# Side-chain swaps in a minibinder for a Spiroplasma DNA-binding protein

The target is single-stranded DNA-binding protein from Spiroplasma citri.

Target sequence: MNQFIAIGRTTKDIEIKRTQNNKEYAMFQLAVTRPHSIQKDTDFIPCQVWNKQANLLQQYCHKGSQIALTGILQSYKDKDNKIQWMVRVYSCEFLQTNNNLKKDTYLKNHKKK

Starting binder, a 63-residue minibinder: MSEKVKKLLNDPAFMMQLQQAAPDHPKLKELLKKPELTPAEEKEMLDAHDAGVDEFERRAAAQ

Modelled complex:
């Protein structure tokens, strides 16, 4: 069984790339703070996403957006024949609150975290 | 081979998906060993890659 599940933040705006056959994709890093770390250590998880999910990510995410994702951890060999790892994303949920909500203290505190 | 294909072969996301497709497409392993590809070989590689992407999406949709 191979399953990756995380909540984290994007580290930059999402750029869509295309293959010659017009398959769309994006690579990004998910910044995940360790849940029991007093120093709030962060892991930067390399991820890739394709087609519809890539477009949704580009449309709804900006630098620092919080998302929940599911996928699998896959390896590949780079140009130096070294094993590298990246998450292949199955789905994302965008954890941004509804813009029509009345202003309150909760939203301000959530943005600061 | 085309400049667009050369660019894709240097892209980590494309390369990972291509390598993940290779077990299901034996010709792809042979194509990945070649320094240059003919246009027909480029098409075979791209088709195998796309089939792997589509298979992944099919599994994701099958709850």
């Amino acid at each position: 069984m191979n399953q990756f599940i995380a909540i984290g933040r994007t580290t930059k705006d999402i750029e869509i790339k295309r293959t010659q056959n017009n398959k769309e994709y994006a690579m990004f890093q998910l910044a995940v703070t360790r849940p029991h770390s007093i120093q709030k250590d962060t892991d930067f998880i390399p991820c890739q996403v394709w087609n519809k999910q890539a477009n949704l990510l580009q449309q709804y995410c900006h630098k620092g957006s919080q998302i929940a994702l599911t996928g699998i951890l896959q390896s590949y060999k780079d140009k130096d024949n070294k094993i590298q790892w990246m998450v292949r994303v199955y789905s994302c949920e965008f954890l941004q609150t509804n813009n029509n909500l009345k202003k309150d203290t909760y939203l301000k505190n959530h943005k600061k975290k | 081979m085309s400049e667009k294909v050369k660019k894709l072969l240097n892209d980590p996301a494309f390369m990972m998906q291509l390598q993940q497709a290779a077990p299901d497409h034996p010709k792809l392993k042979e194509l990945l060993k070649k320094p240059e590809l003919t246009p027909a070989e480029e098409k075979e590689m791209l088709d195998a890659h796309d089939a792997g992407v589509d298979e992944f999406e099919r599994r994701a949709a099958a709850q």

Every structure and binding change here is computed from predicted interfaces, not measured.

The binder lays helix 2 across the target's strands, with its P12, A13 and M16 against a patch that includes target Y25, M27 and Y76. Helix 4 runs past the target's N21, K23, W50, N51 and Y90. Binder L8 in helix 1 and D11 in the following loop meet target T19 and K17, respectively.

Each design is compared with its parent, the best design so far. Swaps always refer to binder residues.

## D11→E

D11→E, placed in the starting design, shifts predicted binding unfavorably. The loop aspartate forms a salt bridge with target K17 and hydrogen-bonds to target Y25. Glutamate keeps the charge and reaches farther, but no reliable bound structure emerges to show what that does. The parent stays.

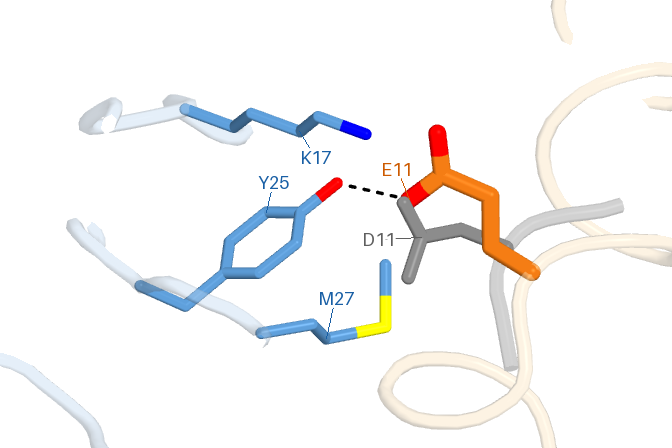
D11→E near target K17, Y25 and M27, with the old side chain gray, the new one orange and target residues blue. In every panel, a dashed line is a polar contact in that particular model; the discussion ignores those that don't recur across predictions.

## V5→Y, N10→W and P12→W

With V5→Y, N10→W and P12→W present, the binder's hold is expected to loosen sharply. In helix 1, V5 only grazes target Q20 and N10 has no stable partner, while P12 rests on target M27 and Y76. The bulky aromatics may not fit, but the placement is too uncertain to blame any one. All are dropped.

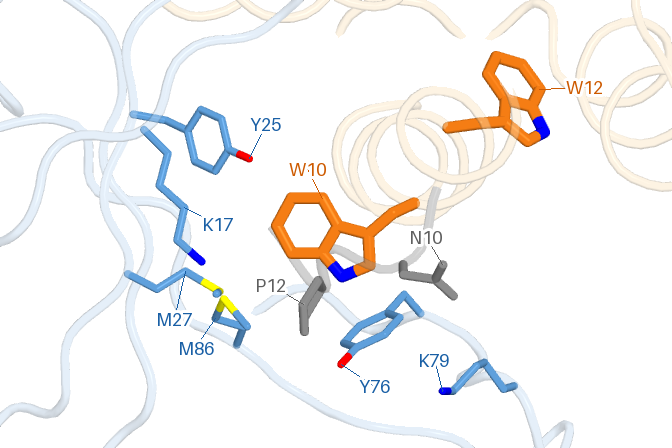
P12→W and N10→W, laid onto the parent's pose, near target M27, Y76 and K79.

## A60→F

The A60→F variant should bind more tightly than the parent, by prediction. Alanine, late in helix 4, touches target Y90. Phenylalanine also reaches target I72, plausibly burying more nonpolar surface. Elsewhere, binder N10 gains a hydrogen bond to target K79 and binder Q20 loses one to target Q74. This becomes the parent.

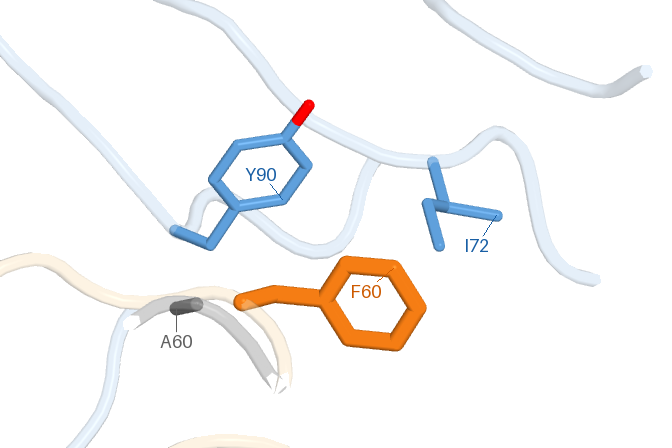
A60→F beside target I72 and Y90.

## A13→P, D50→N and E57→P

All told, the variant with A13→P, D50→N and E57→P is predicted to bind far more weakly. P13 keeps alanine's contacts, but N50 loses the hydrogen bond to target N21, and P57 the one to target N51. Prolines can also strain helices, so there are several possible causes. None of the swaps is kept.

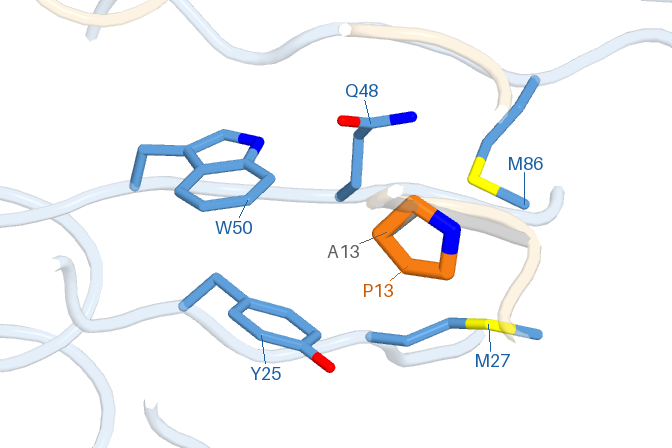
A13→P among target Y25, M27 and Q48.

## A13→E, Q19→A and V53→Q

A13→E, Q19→A and V53→Q together send predicted affinity steeply down, leaving no dependable pose. Glutamate brings charge where A13 nestles against target Y25, M27 and Q48. Alanine cannot make Q19's hydrogen bond to the backbone of target K77, and glutamine replaces a nonpolar contact with target W50. Any could matter, and the parent stands.

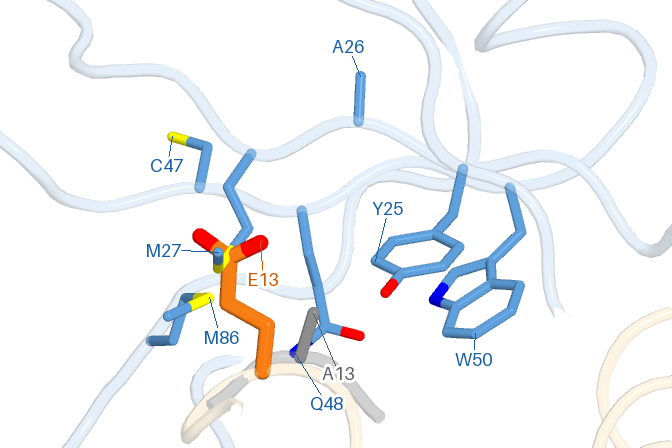
A13→E, laid onto the parent's pose, near target Y25, M27 and Q48.

## Q17→W, Q20→H and D50→S

The combination of Q17→W, Q20→H and D50→S is computed to be strongly affinity-reducing. In the parent, Q17 hydrogen-bonds to target Q48, Q74 and R88, binder Q20 to the backbone of target S75, and D50 to target N21. Disturbing this polar network is a likely cause, though the variant cannot be placed reliably. It is set aside.

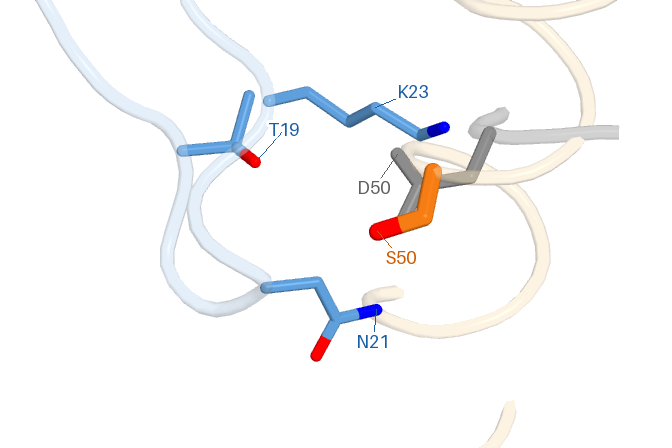
D50→S, laid onto the parent's pose, near target T19, N21 and K23.

## L8→I

L8→I shifts predicted binding very unfavorably and is discarded. Leucine in helix 1 leans on target T19. Isoleucine is similarly nonpolar but branches nearer the backbone, which may suit the helix or this contact less well. With no trustworthy pose, the contacts cannot explain so large a loss.

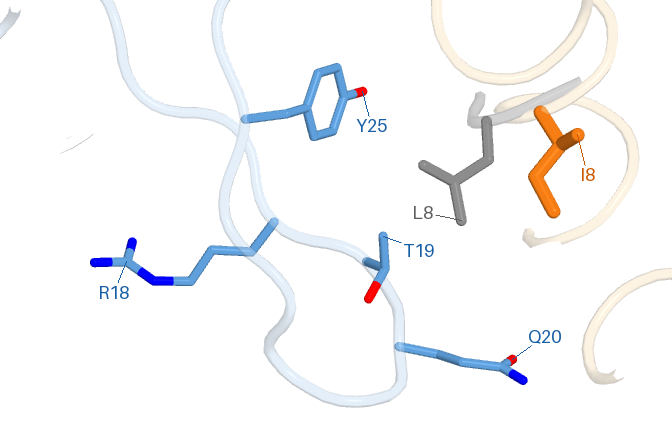
L8→I near target T19, Q20 and Y25.

## A13→E, Q19→A and F60→A

With A13→E, Q19→A and F60→A, the modelled hold loosens greatly, and no convincing pose remains. Returning to A60 gives up the ring that reaches target I72. The helix 2 swaps have now appeared together in two much weaker designs, which casts suspicion on the pair without separating them. The parent is retained.

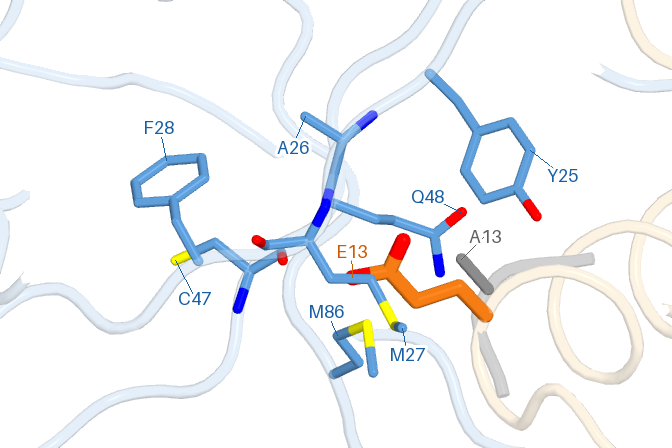
A13→E, laid onto the parent's pose, beside target Y25, M27, Q48 and M86.

## K4→D, Q17→E and D47→N

The variant carrying K4→D, Q17→E and D47→N is expected to bind about as well as the parent. E17 keeps the hydrogen bond to target Q48, loses that to Q74 and forms a salt bridge with R88. D4 settles against target Q20, while N47 still only brushes target N21. Gains and losses may cancel, and the parent stays.

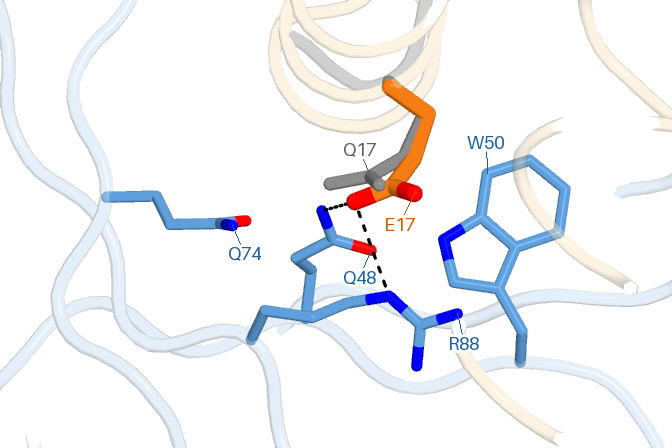
Q17→E among target Q48, W50, Q74 and R88.

## D50→N

Overall, the D50→N variant binds far more weakly in the prediction. Asparagine stays against target K23 but loses aspartate's hydrogen bond to target N21, and binder Q17 loses its bond to target Q48. Removing a negative charge beside a lysine probably hurts too. This swap alone could account for much of the loss in the earlier proline-containing design, and it is rejected.

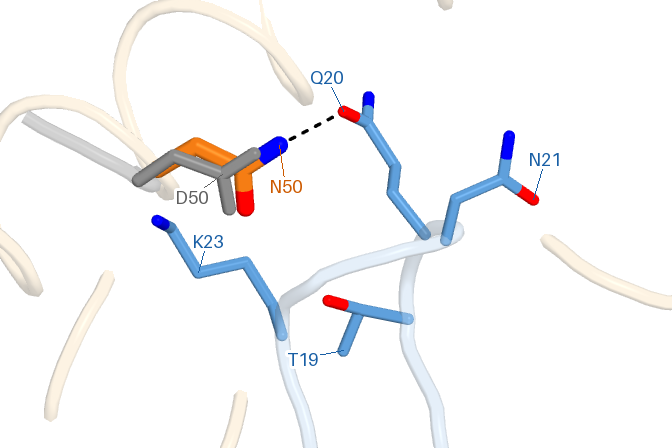
D50→N beside target N21 and K23.

## E57→D

E57→D moves predicted affinity up. The shorter acid in helix 4 keeps the hydrogen bond to target N51 and adds a salt bridge with target R88, while binder D54 gains a hydrogen bond to N51. The charge is unchanged, so better positioning is the likely benefit. D57 joins F60 in the new parent.

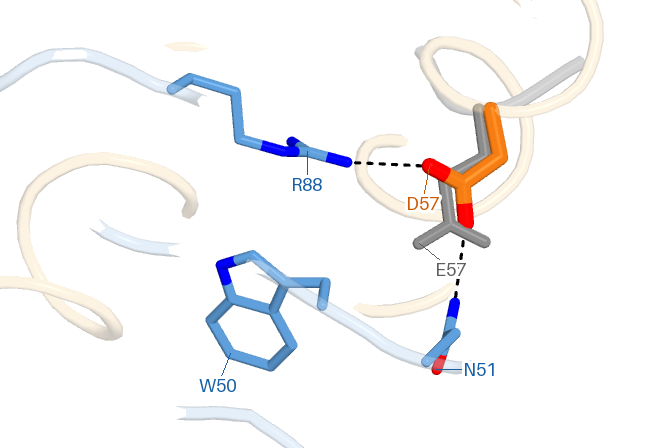
E57→D near target W50, N51 and R88.

## M16→N

M16→N is predicted to reduce affinity severely. Methionine in helix 2 spreads over target Q74, S75, Y76 and M86. A short, polar asparagine could not cover the same surface, which may be costly in this parent, though no reliable pose shows it. The parent keeps methionine.

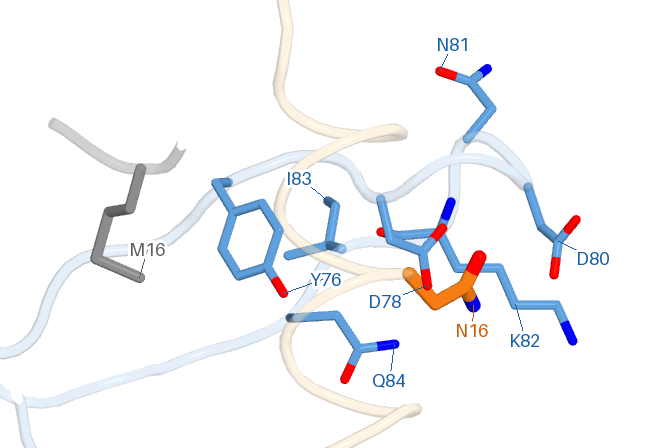
M16→N, laid onto the parent's pose, near target Y76, D78 and I83.

## Q20→N, V53→N and D57→M

Placing Q20→N, V53→N and D57→M in the parent shifts computed binding far downward. The shorter N20 may miss the backbone of target S75, N53 puts a polar group by target W50, and M57 cannot form the salt bridge with target R88. The pose is uncertain, the causes are inseparable, and the swaps are dropped.

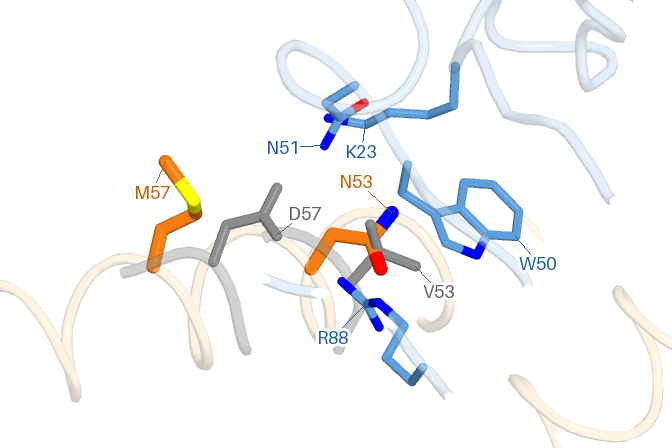
D57→M and V53→N, laid onto the parent's pose, near target W50, N51 and R88.

## K4→E, D11→E and M16→N

Provided K4→E, D11→E and M16→N are all present, the hold is predicted to tighten. E4 gains a hydrogen bond to target Q20, and E11 keeps the links to target K17 and Y25. N16 gives up much of methionine's packing but stays on target Y76 and hydrogen-bonds to target Q48.

D11→E and M16→N each fared worse alone, so their effects appear to depend on context. The contacts do not reveal why, and E4 cannot be credited separately. All three enter the parent.

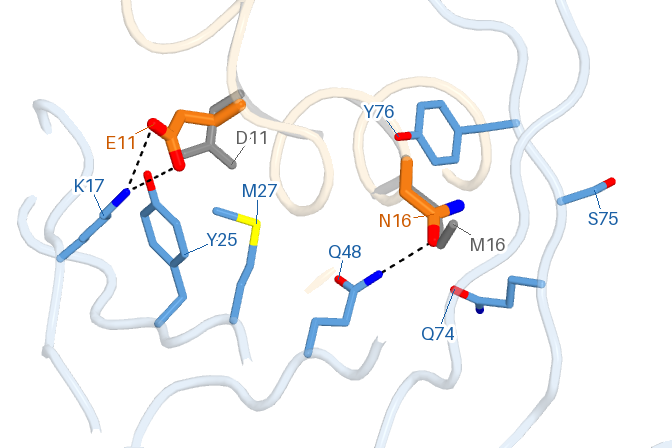
M16→N and D11→E near target K17, Y25, Q48 and Y76.

## P23→K, V53→I and F56→G

The variant with P23→K, V53→I and F56→G should bind more tightly than the parent in the model. The larger I53 packs against target R88 as well as W50, and its backbone hydrogen-bonds to R88. G56 surrenders phenylalanine's packing on target I72, R88 and Y90, and binder F60 shifts from target I72 to S91 while staying on Y90. Binder position 23 has no lasting contact either way. Repacking around R88 may help, but no swap is isolated. All are carried forward.

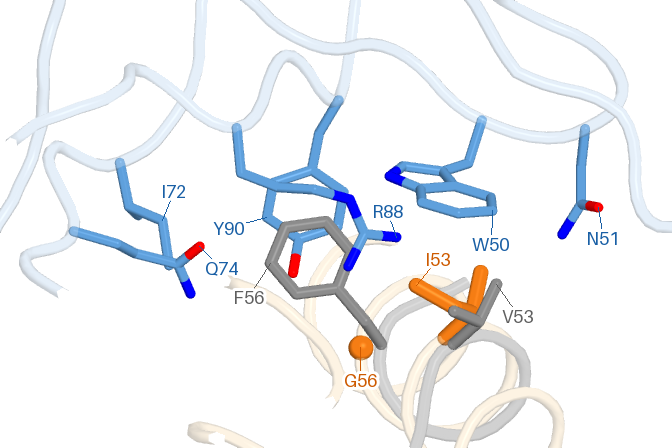
V53→I and F56→G near target W50, I72, R88 and Y90.

## E4→N

On balance, the E4→N variant is predicted to bind much like the parent. By now E4 only skims target Q20, and asparagine does the same, suggesting that the charge at this edge matters little here. The parent keeps E4.

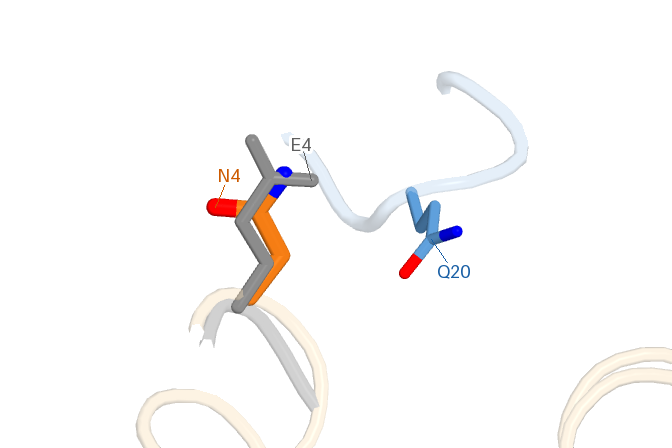
E4→N beside target Q20.

## I53→D

I53→D sends predicted affinity sharply down, with no credible pose. Isoleucine lies against target W50 and R88. Although an acid might seem a good partner for arginine, it probably forfeits nonpolar packing on the tryptophan. The designs containing Q53 or N53 fit that reading, and I53 stays.

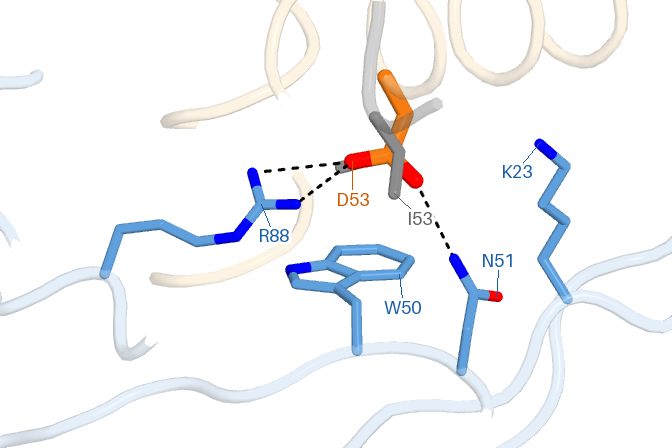
I53→D near target W50, N51 and R88.

## The final design

The best design carries K4→E, D11→E, M16→N, P23→K, V53→I, F56→G, E57→D and A60→F. It is predicted to bind far better than the start, with a confidently modelled interface.

Final sequence: MSEEVKKLLNEPAFMNQLQQAAKDHPKLKELLKKPELTPAEEKEMLDAHDAGIDEGDRRFAAQ

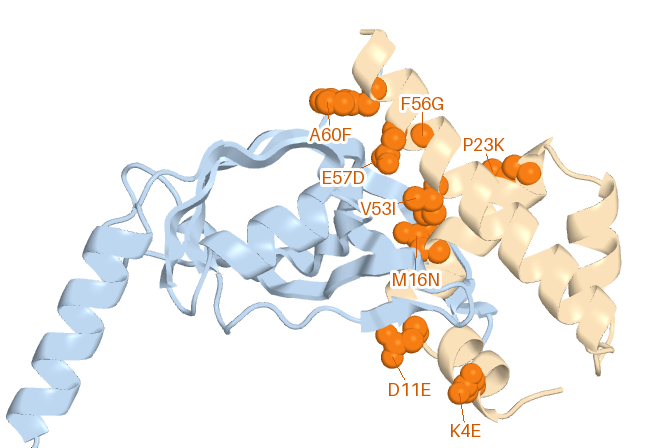
The whole final complex, with the target pale blue, the binder pale orange and side chains that differ from the start as orange spheres.

## What this target wants

Along binder helix 4, the predictions favor nonpolar packing interleaved with acids: isoleucine or valine at 53 against target W50, phenylalanine at 60 on target Y90, and aspartates at 50 by target N21 and K23 and at 57 by target N51 and R88. D54 also pairs with target K23, though it is never varied.

Toward the binder's N-terminus, they favor leucine at 8 against target T19 and an acid at 11 facing target K17. The best designs also retain compact P12 and A13 on target M27, and glutamines at 17, 19 and 20 for hydrogen bonding. These helix 2 positions change only in combinations, so their individual needs are less certain.

The predictions argue against isoleucine at 8, asparagine at 50 and aspartate at 53, and more tentatively against added helix prolines or bulky aromatics around 10 and 12. They favor E11 and N16 only as introduced together with E4, so those swaps are best treated as a set.